Editing a nanobody against a helix-turn-helix protein

The target is a helix-turn-helix protein from Eubacteriales, possibly one domain of it: MTFPDRLHHLRTAQKITIPQLSIKVGIHENTLRLYERGKADPRSFILCCLADYFHVTTDYLLGRSDKKC

The starting nanobody, numbered sequentially along its chain, is: QVQLQESGGGLVQAGGSLRLSCAASGRSIRDYAMGWFRQAPGKEREFVAAILGIGGNTYDADSVKGRFAISRDNAKNTVYLQMNSLKPEDTAVYYCAAARGVSDPDSPSEYSYWGQGTQVTVSS

Here is the predicted structure of the unmutated complex.
Amino acid sequence: MTFPDRLHHLRTAQKITIPQLSIKVGIHENTLRLYERGKADPRSFILCCLADYFHVTTDYLLGRSDKKC
Amino acid sequence: QVQLQESGGGLVQAGGSLRLSCAASGRSIRDYAMGWFRQAPGKEREFVAAILGIGGNTYDADSVKGRFAISRDNAKNTVYLQMNSLKPEDTAVYYCAAARGVSDPDSPSEYSYWGQGTQVTVSS
């Protein structure tokens, strides 16, 4: 499972919309949409912000590990 | 429309500490990306630190990591920069900036609102 799919899954599991996630993490809505569609890659800083918000490791978020923590 | 006003700058000896404040008016900043930038004479504006969204994740420039800390008090609509272990190379005008959201928090072009700046001078 790749980063776009993991981000989408984590967000929808919390039952929140892209606009709601944008407000929580401070990243543009359109940027988050591009991430979930696989049309842009996050910088390492953005990846860390998302991992922190969802309480997962960056390795999990990137699909390098199946271990969330 | 957000208006930003920095304060707390001044002259301090190397190794000392200083806390900058950025008071915001016009709108609540709780869900804004807020950043601190600095500019020394003859240099381009340099990223210092940012605090993002309601979640409040922070990102610090490598040059200040471990020494400076950005924070936010939503009740006072104010952002702070705590500066410890100050060095002469930290001498600059410090600017507060705000944006509704960012993709690159270290890029000045992403910020829509800017304060007037406050001078920090670190003597050896």

All structures and outcomes here are computed predictions, plausible but not verified by measurement.

The starting nanobody is the reference until a candidate outperforms it. The first candidate makes S103N and D104S in CDR3, where the original contacts are unknown because the reference cannot be placed reliably on the target. It scores below the reference. Its placement is also uncertain, so contacts cannot explain the loss.

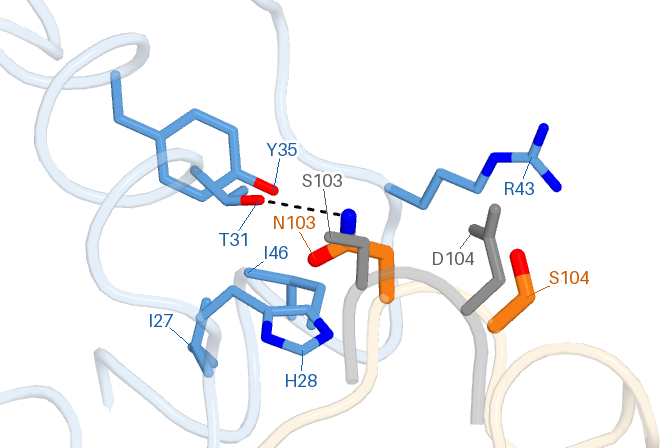
Binder edits S103N and D104S, with old side chains in gray, new ones in orange and target residues, including T31 and R43, in blue. The close-ups each come from a single predicted structure, whose polar contacts are dashed; only those that persist from model to model count as bonds in the text.

L52R puts a positive charge in place of a CDR2 leucine with no known partners. The edit is predicted to be damaging, and no dependable pose emerges to show why.

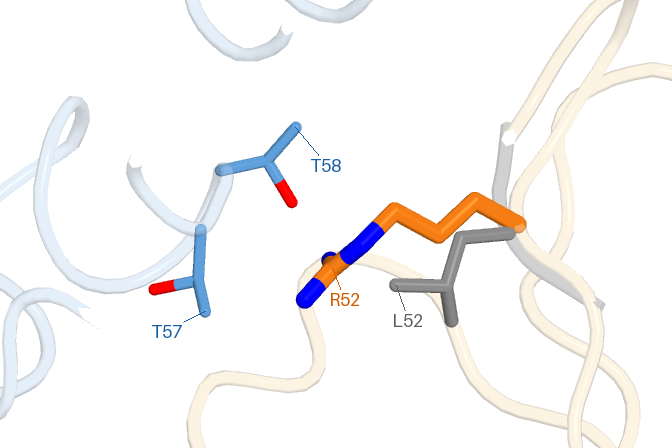
L52R near target T57 and T58, with the old binder laid onto the new pose.

D104L and D106R replace two CDR3 aspartates whose contacts are likewise unresolved. This candidate underperforms in silico. The loop becomes more positive, but without a settled pose the loss cannot be traced to charge.

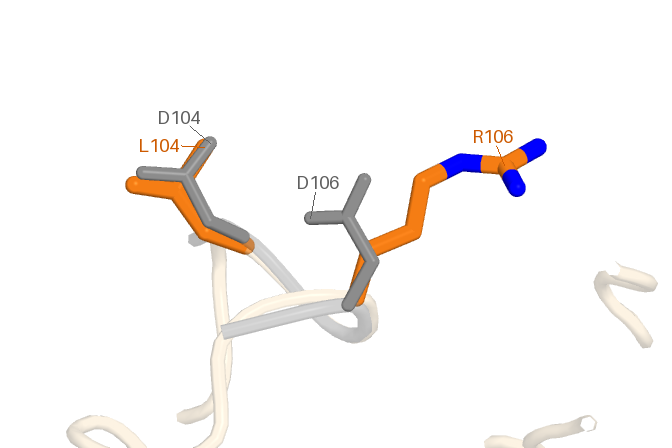
D104L and D106R, with the old binder laid onto the new pose and no target residue close enough to draw.

G101T and S103T put branched threonines at two small CDR3 residues, again with no established contacts. The result is a predicted loss, and the binding mode stays undefined.

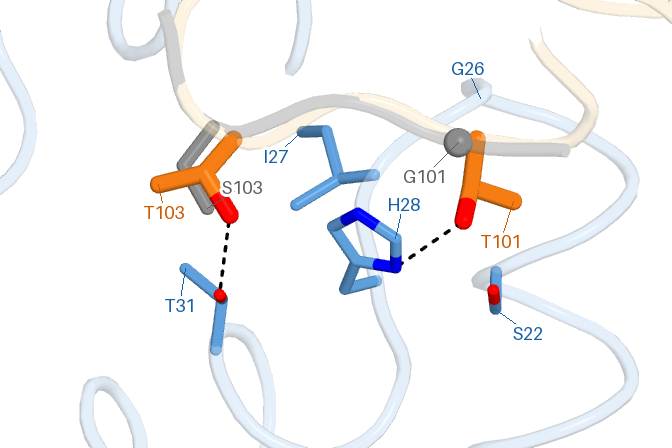
G101T and S103T with target I27, H28 and T31.

G101N changes that glycine alone. It scores below the reference, still without a reliable pose. The loop may need glycine's flexibility, though no contact confirms this.

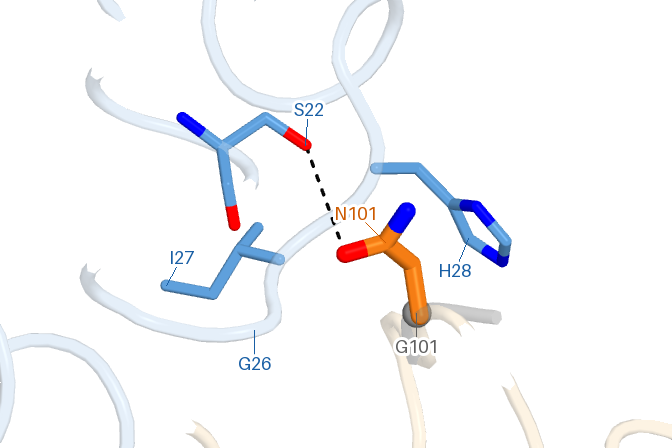
G101N with target G26, I27 and H28.

Y59L exchanges a CDR2 tyrosine, its partners unknown, for a smaller aliphatic residue. The edit is predicted to be advantageous and enters the reference. The nanobody now takes a defined position, with L59 against F45 on a target helix. Leucine plausibly fits this aromatic surface more easily than the bulkier tyrosine.

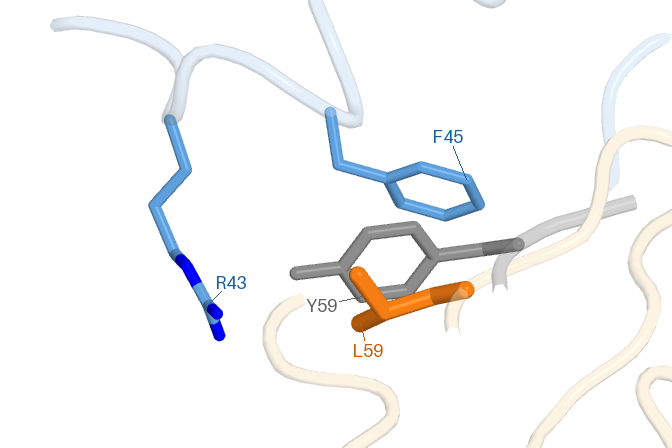
Y59L with target R43 and F45.

L59T and V102F alter both that leucine on target F45 and a CDR3 valine whose backbone hydrogen-bonds to the backbone of target loop residues G26 and H28. The predicted loss is large, and the defined pose disappears. Threonine may cover F45 poorly, or phenylalanine may crowd the loop; the pair does not separate these effects.

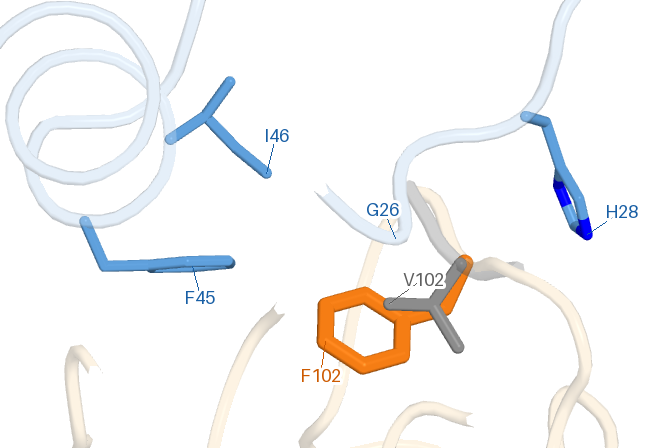
V102F with target G26, H28, F45 and I46.

G53F adds a ring to a CDR2 glycine that only grazes target I23 through G26. The candidate underperforms in silico and can no longer be placed with confidence. There is probably little room for a large side chain here.

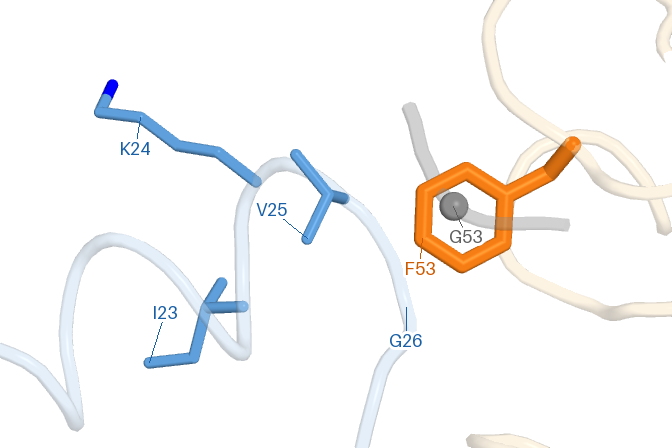
G53F with target I23, K24, V25 and G26.

V102N changes only the valine that pairs with target G26 and H28. It scores far below the reference, leaving no trustworthy pose. Although those hydrogen bonds use the backbone, the side chain can still matter: valine favors an extended conformation and may hold the backbone ready to pair.

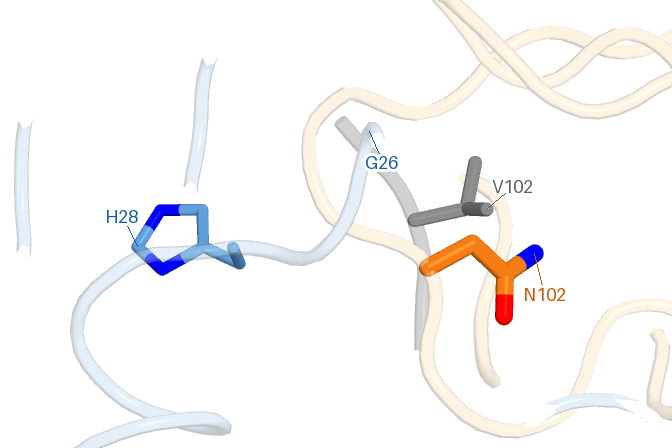
V102N with target G26 and H28.

L59K replaces the leucine on target F45, while E110S replaces a CDR3 glutamate with no persistent target contact. Together they give a large predicted gain, and both are carried forward. K59 still lies against F45, presumably through its hydrocarbon stem, and S110 finds no steady partner.

Elsewhere, binder I54 gains packing and a backbone hydrogen bond with target I23, and binder G55 pairs with the backbone of target K24. Binder S103 stops packing against target T31, and binder D106 loses its salt bridge to target R43. The interface seems to shift toward CDR2, but neither edit can take the credit alone.

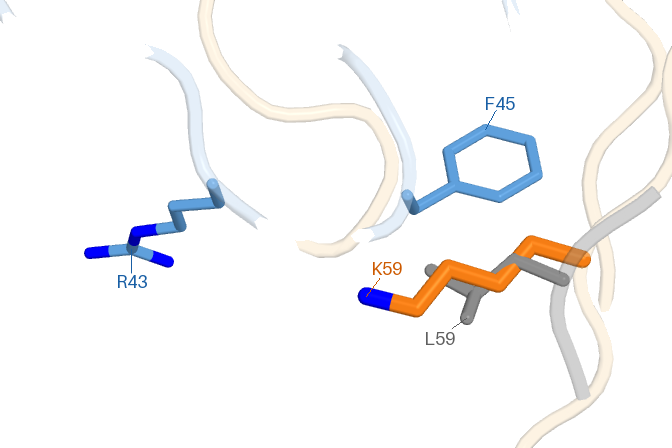
L59K with target R43 and F45.

L52I moves the branch point of a CDR2 side chain that rests on target F45. This candidate outperforms the reference in silico by a wide margin and replaces it. I52 keeps F45 and also reaches target G26 and C49. Binder I54 now packs against target K24, while its contacts with target I23 and the bond from binder G55 to K24 are lost. Isoleucine probably fills the space between the target's loop and helix better, showing how much shape can matter at constant size.

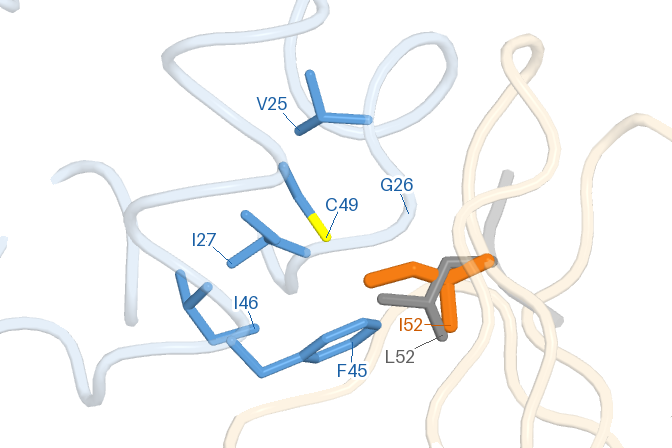
L52I with target G26, F45 and C49.

D106A trims a CDR3 aspartate that now only brushes target R43. The edit is predicted to be tolerated, with no clear change, and is not kept. Alanine makes no lasting contact, suggesting that this aspartate contributes little in the current pose.

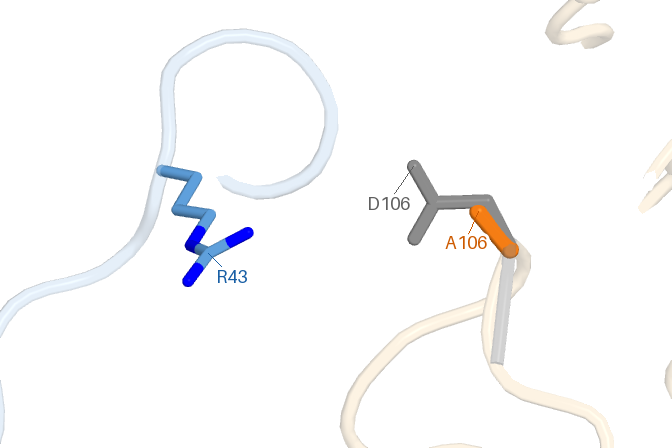
D106A with target R43.

V102Q puts a longer, polar residue at the valine bonded to target G26 and H28. It is predicted to be severely damaging, and the placement becomes uncertain. As with asparagine, the likely cost is the loss of valine's compact, branched, nonpolar shape.

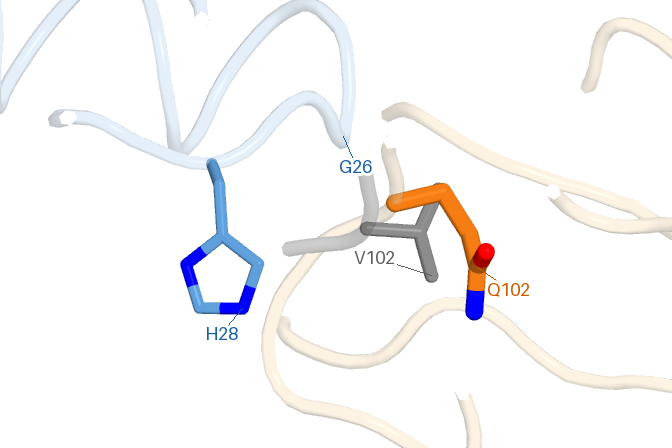
V102Q with target G26 and H28.

G101A and D104Y change a CDR3 glycine that skims target G26, I27 and H28, and an aspartate that forms a salt bridge with target R43. The candidate scores far below the reference. A101 packs against I27 and H28 and makes a backbone hydrogen bond to H28, Y104 leans on R43, and binder I52 loses its packing with G26. The added contacts may not repay the missing charge pair, or alanine may displace the loop.

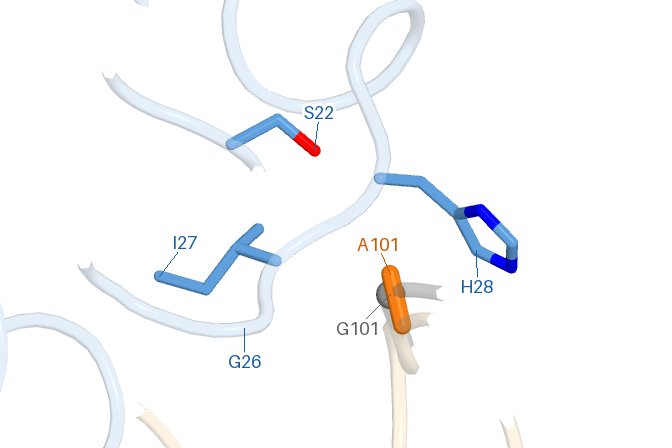
G101A with target G26, I27 and H28.

I54H and N57H both lie in CDR2. I54 packs against target K24 and pairs with its backbone, while N57 touches target F45 and C49 and hydrogen-bonds to target D52. The candidate scores about level with the reference, which stays. The histidines preserve these contacts, with H54 adding packing on target I23 and H57 on D52. The preserved interactions seem to matter more than the extra surface.

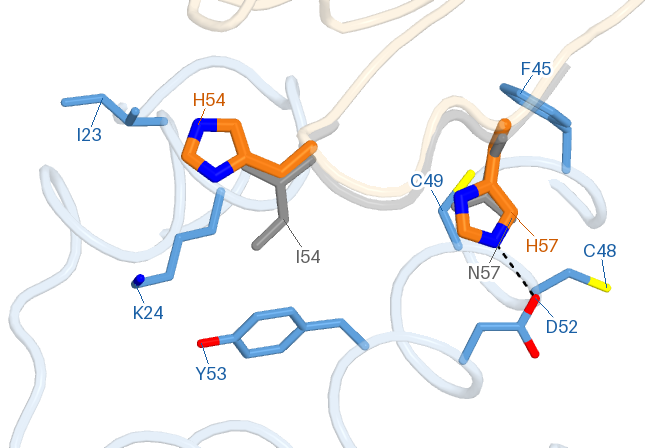
I54H and N57H with target I23, K24, F45, C49 and D52.

R100Q neutralizes a CDR3 arginine in marginal contact with target S22. There is no clear predicted gain or loss, so the arginine remains. Glutamine only glances off target H28, consistent with a peripheral position.

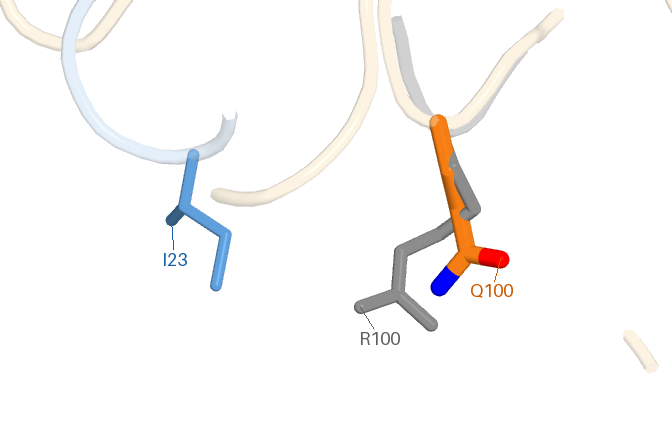
R100Q with target I23.

V102L and S103D replace the valine paired with target G26 and H28 and the serine that hydrogen-bonds to target T31. The candidate strongly underperforms in silico. L102 retains only the G26 bond, and D103 trades its hydrogen bond for faint contacts with target T31, Y35, R43 and I46. Either larger side chain could be pushing this stretch out of alignment.

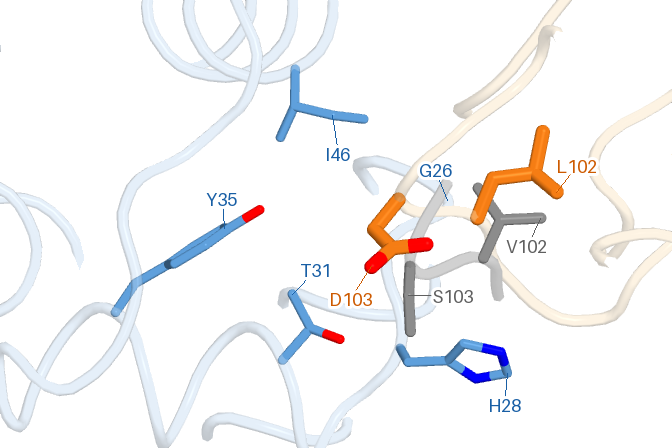
V102L and S103D with target G26, H28, T31, Y35 and I46.

K59Y restores tyrosine where lysine lies on target F45, and S110Q changes a serine with no steady target contact. The pair scores below the reference. Y59 keeps F45 and adds a hydrogen bond to target R43, while Q110 remains unengaged. These contacts do not explain the loss, and neither edit is isolated.

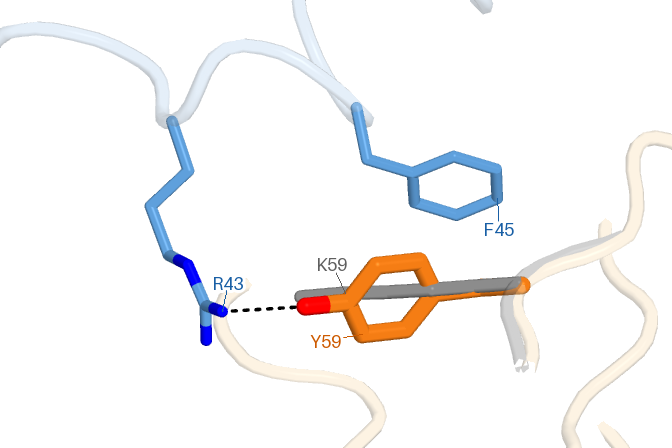
K59Y with target R43 and F45.

The best design carries L52I, Y59K and E110S, scores far above the start and has a confidently predicted interface: QVQLQESGGGLVQAGGSLRLSCAASGRSIRDYAMGWFRQAPGKEREFVAAIIGIGGNTKDADSVKGRFAISRDNAKNTVYLQMNSLKPEDTAVYYCAAARGVSDPDSPSSYSYWGQGTQVTVSS

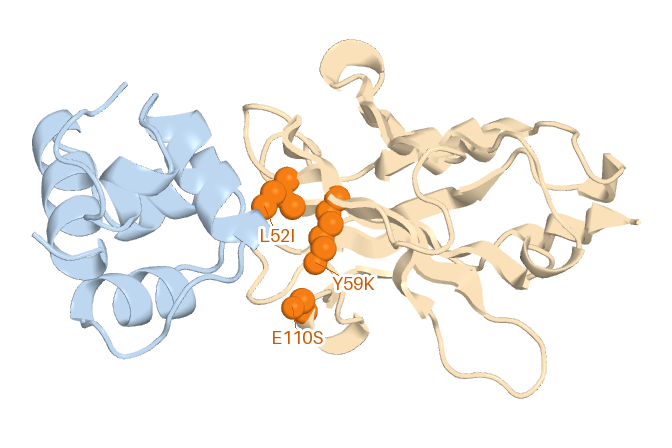
The final complex, with the target in pale blue, the binder in pale orange and side chains that differ from the start as orange spheres.

The predictions favor a binder that surrounds target F45, here with I52, N57, K59 and P105. At binder position 52, isoleucine is strongly preferred to leucine and also reaches target G26 and C49. Position 59 does best with an aliphatic stretch: leucine outperforms tyrosine, and lysine together with S110 does better still. Positions 54 and 57 jointly tolerate histidine while keeping their hydrogen bonds to target K24 and D52.

In CDR3, the predictions favor valine at 102 for backbone pairing with target G26 and H28. They also support, less directly, a small hydroxyl side chain at 103 for target T31 and an acidic one at 104 for target R43. Binder R100 and D106 appear to have room for variation. The changes to avoid are polar amides at 102, bulk at binder G53 and probably G101, and extra contacts that come at the expense of the backbone pairing or the salt bridge.